Designing a nanobody against a PilT protein-like protein

Target, a PilT protein-like protein from Pseudomonadota: MIVLDTNLLLRYLLNDDVGQARRVARLLETSSQITVTPTIVLELVWVLECSDCSRAEIAVALRHVLGLPNMRLPNEAALYRAVQWFERGLDFADALHLGLSPATATLMSFDKDFASKAKRAEAFPMVALCPAR

Starting nanobody, numbered sequentially along the chain: QVQLQESGGGLVQPGGSLRLSCAASGSSVSNLITGWYRQDPGKGRELVALILATGVALYAGSVKGRFTISRDNAKNTVYLEMSSLKPEDTAVYYCNARRVRGDFSARRFWGQGTQVTVSS

Computed backbone of the complex, before any changes:
Amino acid sequence: MIVLDTNLLLRYLLNDDVGQARRVARLLETSSQITVTPTIVLELVWVLECSDCSRAEIAVALRHVLGLPNMRLPNEAALYRAVQWFERGLDFADALHLGLSPATATLMSFDKDFASKAKRAEAFPMVALCPAR
Amino acid sequence: QVQLQESGGGLVQPGGSLRLSCAASGSSVSNLITGWYRQDPGKGRELVALILATGVALYAGSVKGRFTISRDNAKNTVYLEMSSLKPEDTAVYYCNARRVRGDFSARRFWGQGTQVTVSS
Repeated sequence: MIVLDTNLLLRYLLNDDVGQARRVARLLETSSQITVTPTIVLELVWVLECSDCSRAEIAVALRHVLGLPNMRLPNEAALYRAVQWFERGLDFADALHLGLSPATATLMSFDKDFASKAKRAEAFPMVALCPAR
Repeated sequence: QVQLQESGGGLVQPGGSLRLSCAASGSSVSNLITGWYRQDPGKGRELVALILATGVALYAGSVKGRFTISRDNAKNTVYLEMSSLKPEDTAVYYCNARRVRGDFSARRFWGQGTQVTVSS
């Protein structure tokens, strides 16, 4: 089992060196089991956003990475929900917070934009604003 | 300086096929992330497909299984093969490229667009 660091994923996706990108592709093809942690996925999205990648470009890249052969994801359902809600306009960090939250919970926040975007994305659990008293 | 020129658009009946071409100059397509976007009048551009510098093809869900992106390094050209065309595929199709650099700089280059019309 190998864990793919953010740097490996970035070289593979953005390919600033054809030789390095081919080395990563070969590693992915020859490895029996590969994984990424939710925090690696979060970091990947953040770097792609800083690299002027659009929401749509990031989403197709994420679905490609999460769907790689021999990819084993302990948080698979949470990660795919986060990608789906991100596609629907939720910030990825917020989508991941919800995806990793128990489905029966309520996520309490001061962030009105988070609550509003989560409702529009039909995300769960519900995001509620912290009460005044 | 990367320059992109699209061709291959036109009028086609539902269920038909077209091949769009994007000829690049100023850089090899093997050093670019290249893609196709489409735009309805009055709307933003929608991602259709990407081809990574490694040759890996990525697709938006609405076209997966019907469209194929490919490239020919010898002709320095990227293609979009469109099949099972629907009226909702009617749009101006734009080729886009970005140079890949180790600093993650995101300079994008756009073509002028080619019209695809799917109508009976």

All structures and changes in binding described here come from computational prediction, not from measurement.

1. Binder Val56 in CDR2 packs against target His64, and Arg101 in CDR3 grazes target Asp16. What does V56Y/R101N do? Result: Predicted binding is greatly reduced, and the design has no reliable pose. Tyrosine may be too bulky, or losing a positive charge near Asp16 may matter, but the two effects cannot be separated. The starting design remains the incumbent, the best so far.

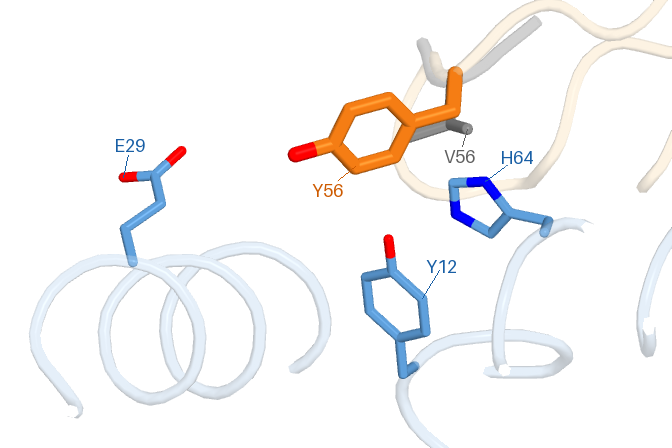
V56Y near target Tyr12, Glu29 and His64, with the old side chain gray, the new one orange and target residues blue. Here and below, any dashes link polar atoms that lie close in one sampled model; the text follows the consensus of the predictions, so the two can differ.

2. Leu52 in the binder's CDR2 rests on target Leu13. How does the smaller side chain of L52V fare? Result: Predicted binding is sharply reduced, with no dependable placement on the target. Valine is still hydrophobic but may be too short to reach Leu13. The incumbent stays.

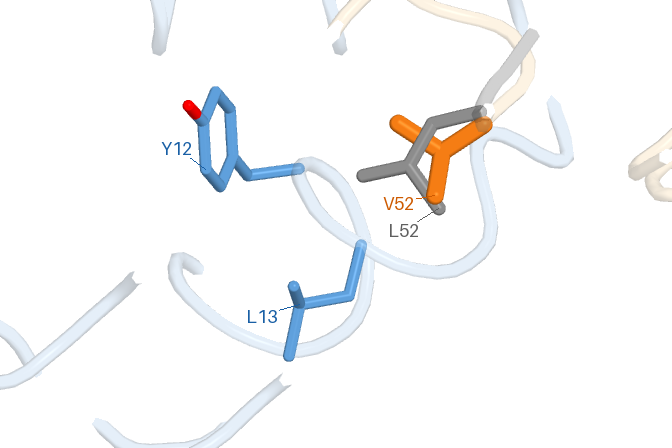
L52V, laid onto the earlier design's pose, near target Tyr12 and Leu13.

3. What if the same contact between binder Leu52 and target Leu13 is given an aromatic ring, through L52F? Result: Again predicted binding is greatly reduced and the pose is uncertain. With a smaller and a larger residue both faring poorly, the site seems to need leucine's shape, so Leu52 stays.

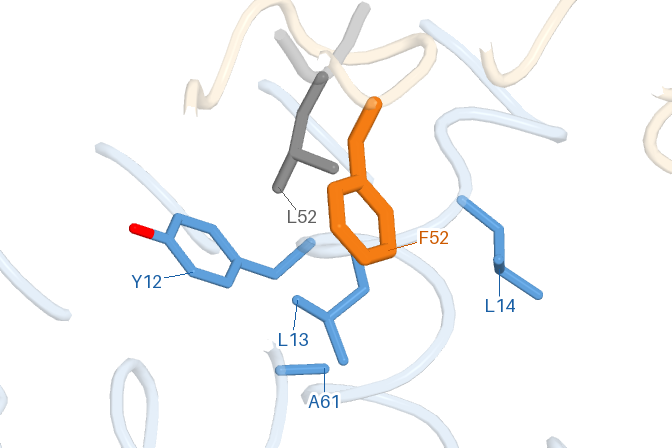
L52F near target Tyr12, Leu13, Leu14 and Ala61.

4. Binder Ile33 in CDR1 packs against target Leu14. What follows from I33A? Result: Predicted binding is reduced, and no pose can be trusted. A lone methyl group probably leaves Leu14 poorly covered. The incumbent keeps Ile33.

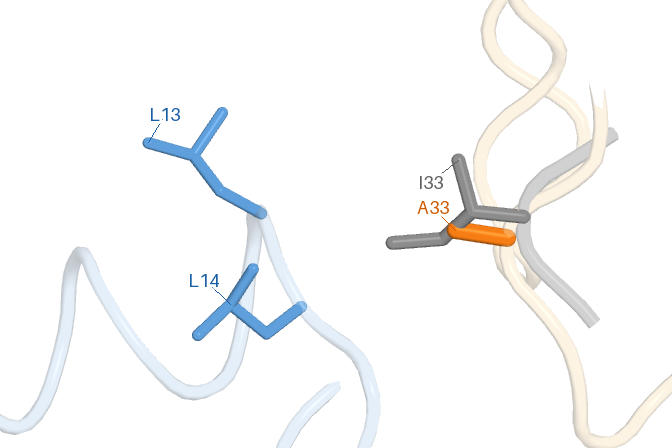
I33A near target Leu13 and Leu14.

5. Thr34 in the binder's CDR1 makes no consistent contact with the target. What is the effect of T34M? Result: Predicted binding is greatly improved, and this design becomes the incumbent. Met34 has no consistent target contact either, but the backbone of binder Phe104 gains a hydrogen bond to target Ser51. This position usually points into a nanobody's core, so methionine may act indirectly by supporting the loops.

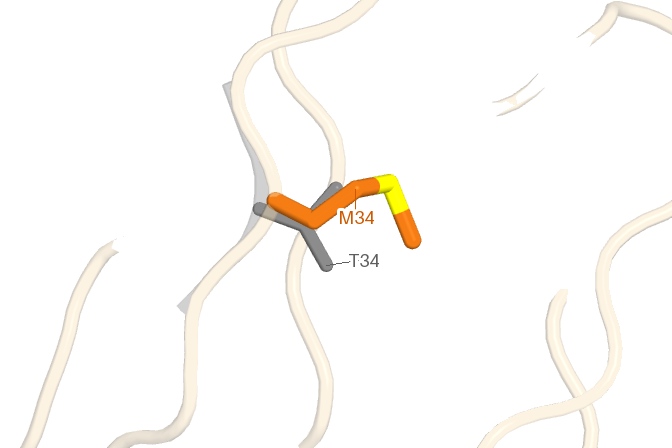
T34M, with no target residue near enough to be drawn.

6. Binder Ile33 lies against target Leu14. Arg108 in CDR3 forms salt bridges with target Asp52 and Glu57 and a hydrogen bond to the Asp52 backbone. How does I33R/R108K compare with the incumbent? Result: Predicted binding is much reduced, without a credible pose, and the pair is dropped. Arg33 would bring charge to a hydrophobic contact, while lysine lacks the broad guanidinium group that lets arginine engage several partners. Either could be responsible.

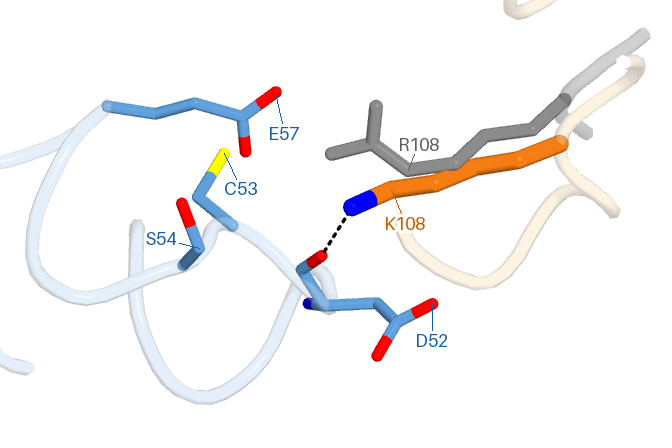
R108K near target Asp52, Cys53, Ser54 and Glu57.

7. In the incumbent, Thr54 of CDR2 packs against target Ala21. What happens with T54I? Result: Predicted binding is improved by a large margin. Ile54 keeps the Ala21 contact and also packs against target Tyr12. Exchanging a hydroxyl for a longer hydrocarbon branch probably suits these nonpolar surfaces. The new incumbent carries T34M/T54I.

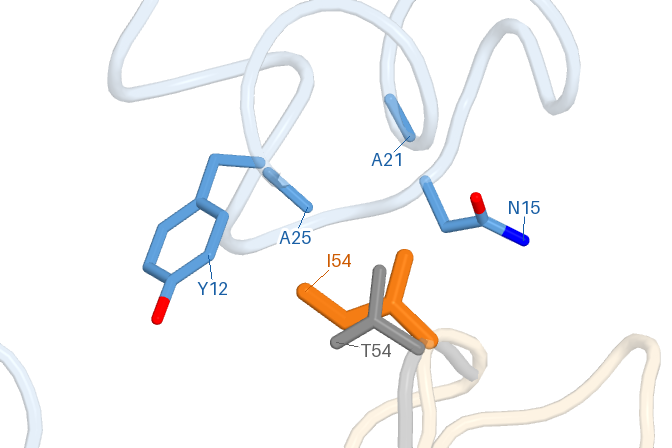
T54I near target Tyr12, Asn15, Ala21 and Ala25.

8. Ala106 in the binder's CDR3 only brushes target Ser51. What does A106I bring? Result: Predicted binding is greatly reduced. Ile106 packs against target Ser51 and Asp52, but binder Arg98 loses its hydrogen bond to the Ser51 backbone. The larger side chain may crowd Arg98, leaving its charged group poorly accommodated. The incumbent stands.

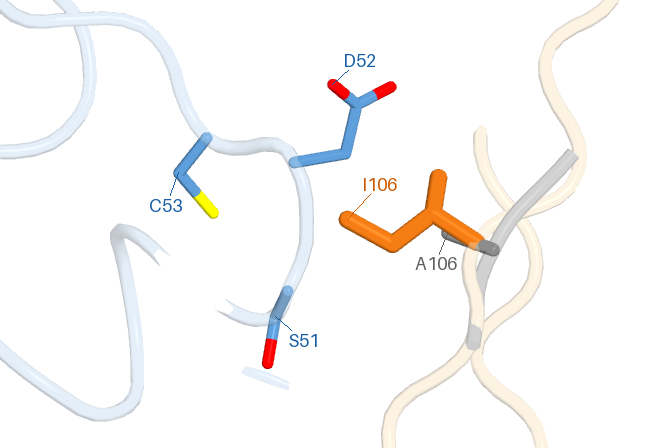
A106I near target Ser51, Asp52 and Cys53.

9. Binder Leu58 in CDR2 sits against target Val60 and His64. How does L58V turn out? Result: Predicted binding is heavily reduced and the docking is unreliable. The shorter valine probably cannot span both target residues, and Leu58 is retained.

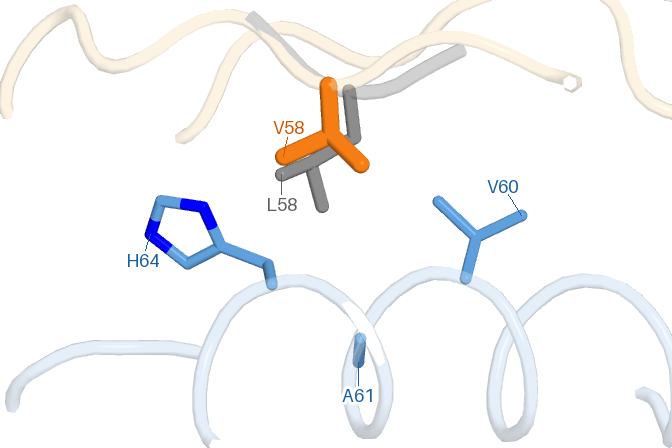
L58V near target Val60, Ala61 and His64.

10. Binder Leu58 contacts target Val60 and His64, while Val100 in CDR3 packs against target Leu14. What comes of enlarging both with L58F/V100I? Result: Predicted binding is greatly reduced, with no convincing pose. Either substitution could overfill its site. Together with design 9, this suggests that leucine fits position 58 closely, though only valine is tested alone. Neither change is kept.

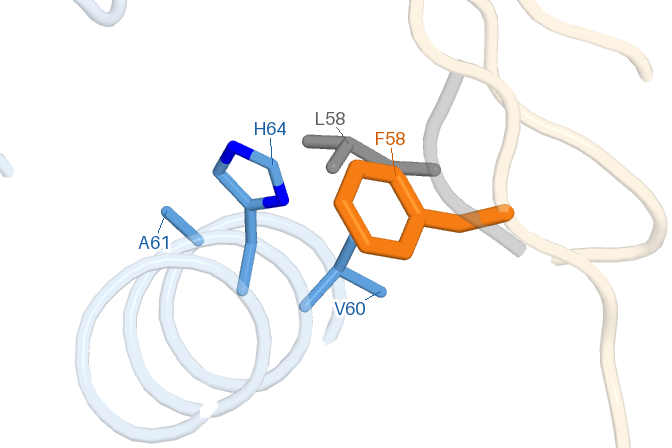
L58F near target Val60, Ala61 and His64.

11. Tyr59 in the binder's CDR2 makes glancing contact with target Val60. What is the outcome of Y59S? Result: Predicted binding is much reduced, so the incumbent holds. Ser59 has no consistent target contact, but losing so faint a touch hardly explains the drop. The ring may instead help support the binder's own structure.

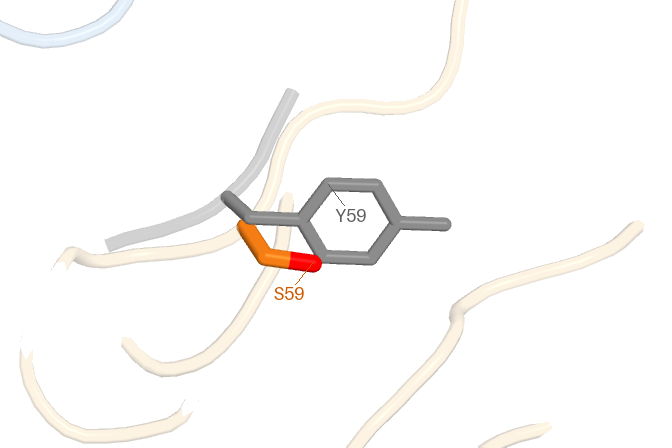
Y59S, with no target residue near enough to be drawn.

12. Binder Ile33 packs against target Leu14, and binder Val56 against target Tyr12 and His64. How does the chemically conservative I33L/V56I perform? Result: Predicted binding is greatly reduced, and the design is set aside. Leu33 only skims Leu14, Ile56 keeps Tyr12 but loses His64, and binder Arg108 loses its salt bridge with target Asp52. Small changes in shape may shift the whole binder, although this design cannot show which substitution is responsible.

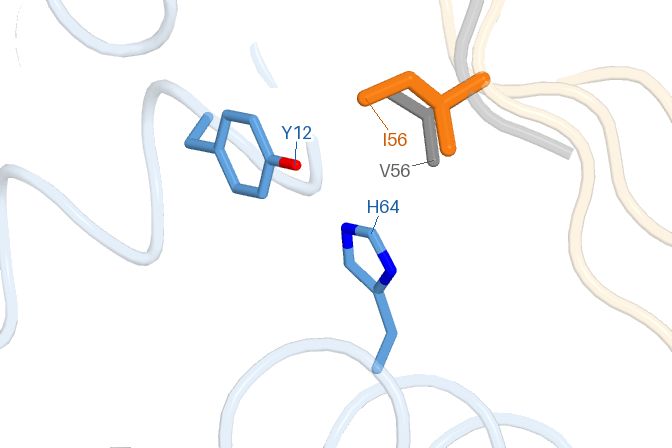
V56I near target Tyr12 and His64.

13. In CDR3, Val100 rests on target Leu14 and Ala106 grazes target Ser51. What does V100S/A106P do? Result: Predicted binding is sharply reduced. Ser100 leaves Leu14, packs against target Asn15 and forms a backbone-to-backbone hydrogen bond with target Asp16. Pro106 lightly touches target Ser51 and Asp52. The lost hydrophobic contact or proline's constraint on the loop may outweigh the new bond. The incumbent stays.

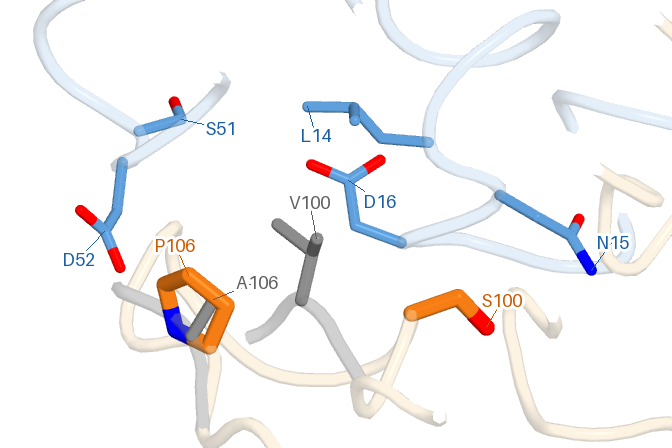
V100S/A106P near target Leu14, Asn15, Asp16, Ser51 and Asp52.

14. Arg98 in the binder's CDR3 donates a hydrogen bond to the backbone of target Ser51, a residue that binder Ala106 just brushes. What happens with R98M/A106I? Result: Predicted binding is improved, making this the incumbent. Met98 only grazes target Glu57, while Ile106 packs against Ser51. Binder Phe104 gains packing against target Arg11, and binder Arg108 gives up its salt bridge with target Asp52. Since A106I alone fares badly in design 8, Ile106 seems to need a slimmer, uncharged neighbor at 98. R98M is not tested on its own.

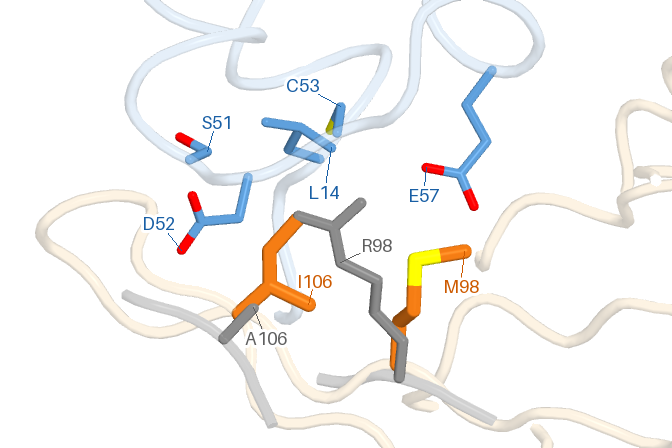
R98M/A106I near target Leu14, Ser51, Asp52, Cys53 and Glu57.

15. Ala53 in CDR2 lightly touches target Asn15 and Val18, and Arg99 in CDR3 has no consistent target contact. How does A53T/R99E fare? Result: Predicted binding is essentially unchanged, and the incumbent is kept. Thr53 forms a hydrogen bond with Asn15, while Glu99 still has no regular target partner. The bond may merely replace one with water, or the two substitutions may offset each other.

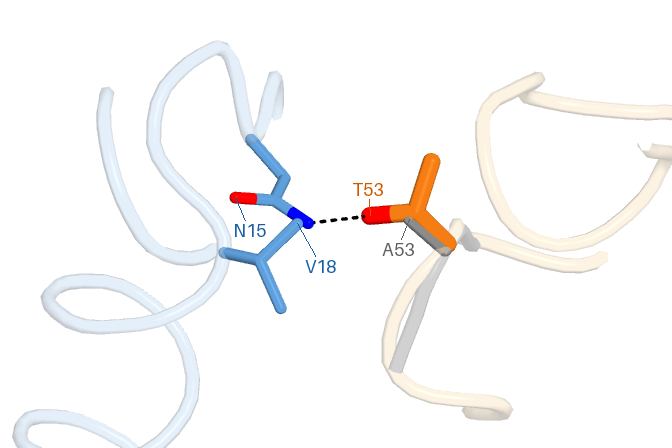
A53T near target Asn15 and Val18.

16. Gly102 in the binder's CDR3 makes slight contact with target Arg11. What is the effect of G102S? Result: Predicted binding stays about the same. The backbone of Ser102 forms a hydrogen bond with target Asp16, but such a bond probably adds little if it is exposed to water. The substitution is not carried forward.

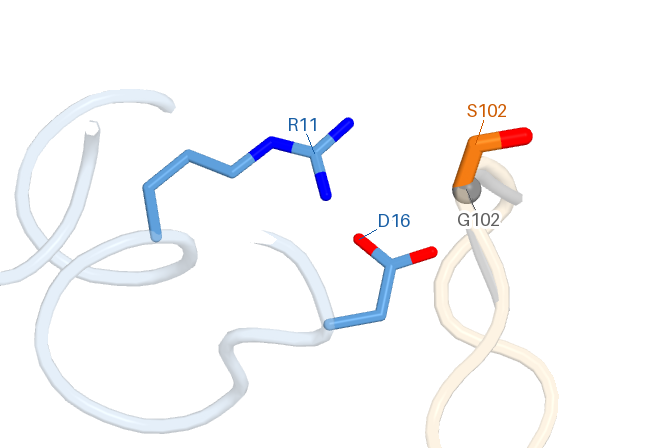
G102S near target Arg11 and Asp16.

17. In CDR2, Leu50 skims target Glu57 and Val60, and Tyr59 also skims Val60. What follows from L50H/Y59K? Result: Predicted binding is greatly reduced, leaving the incumbent in place. His50 packs against Glu57 and Lys59 still grazes Val60, but binder Val56 loses its packing against target His64. As in design 11, removing the tyrosine may unsettle CDR2, though the more polar His50 could also contribute.

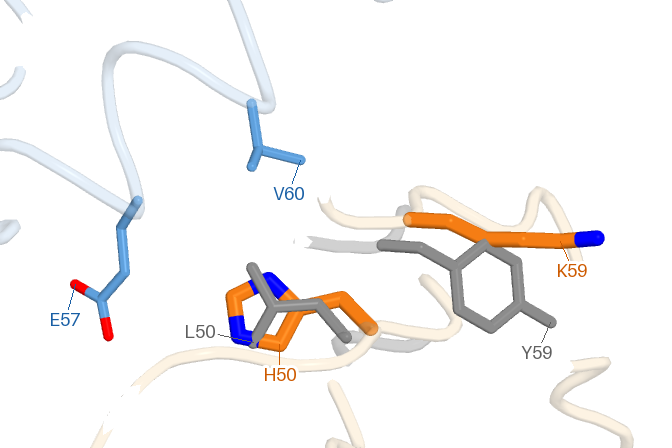
L50H/Y59K near target Glu57 and Val60.

18. Binder Val56 packs against target His64. Phe104 in CDR3 packs against target Leu10, Arg11 and Leu14, and its backbone forms a hydrogen bond with target Ser51. How does V56I/F104L compare? Result: Predicted binding is about unchanged, so the incumbent remains. Ile56 keeps the His64 contact. Leu104 trades the ring's contacts for packing against target Asp16 but preserves the backbone bond, which may matter more than the ring. The tolerance of Ile56 here hints that I33L is the costlier part of design 12, though the backgrounds differ.

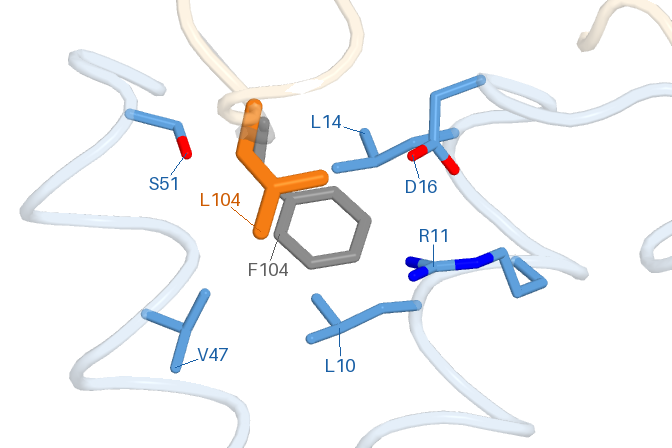
F104L near target Leu10, Arg11, Leu14, Asp16, Val47 and Ser51.

The best overall is design 14, carrying T34M/T54I/R98M/A106I. Its predicted binding is greatly improved over the start, and its interface is modelled with confidence.

Final sequence: QVQLQESGGGLVQPGGSLRLSCAASGSSVSNLIMGWYRQDPGKGRELVALILAIGVALYAGSVKGRFTISRDNAKNTVYLEMSSLKPEDTAVYYCNAMRVRGDFSIRRFWGQGTQVTVSS

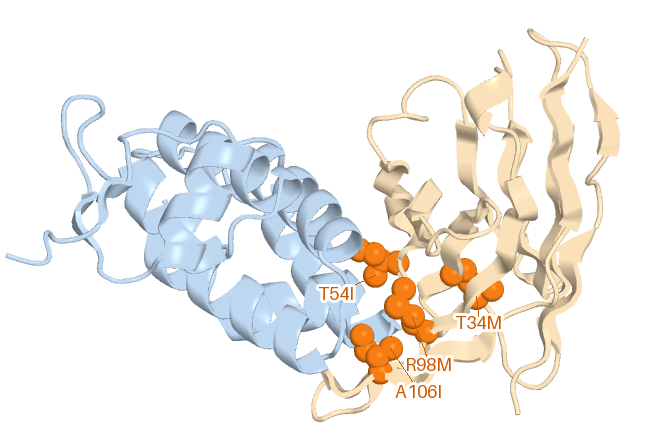
The final complex, with the target pale blue, the binder pale orange and side chains that differ from the start shown as orange spheres.

Against this target, the predictions favor closely fitted hydrophobic side chains. Binder Ile33 and Val100 cover target Leu14, Leu52 meets Leu13, and Ile54 reaches Tyr12 and Ala21. Binder Leu58 spans target Val60 and His64, with valine or possibly isoleucine at 56 also resting on His64. Framework Leu47, never varied, packs against target Ala56, Glu57 and Val60.

The target's acidic patch is met by binder Arg108, which forms a salt bridge with Glu57 and a hydrogen bond to the Asp52 backbone, and by the untested Tyr37, which hydrogen-bonds to Glu57. At target Ser51, the predictions favor a backbone hydrogen bond from binder position 104, where phenylalanine and apparently leucine both serve, and packing by Ile106 paired with Met98. They also favor Met34 and Tyr59, probably as structural support.

The changes to avoid, on these predictions, are shortening binder residue 33, 52 or 58, putting phenylalanine at 52, replacing Tyr59, and combining Ile106 with Arg98. Aromatic rings at 56 or 58, charge at 33, lysine at 108 and replacements for Val100 are suspect, though each is tested only in a pair. Added hydrogen bonds to target Asn15 or Asp16 bring no evident gain in predicted binding.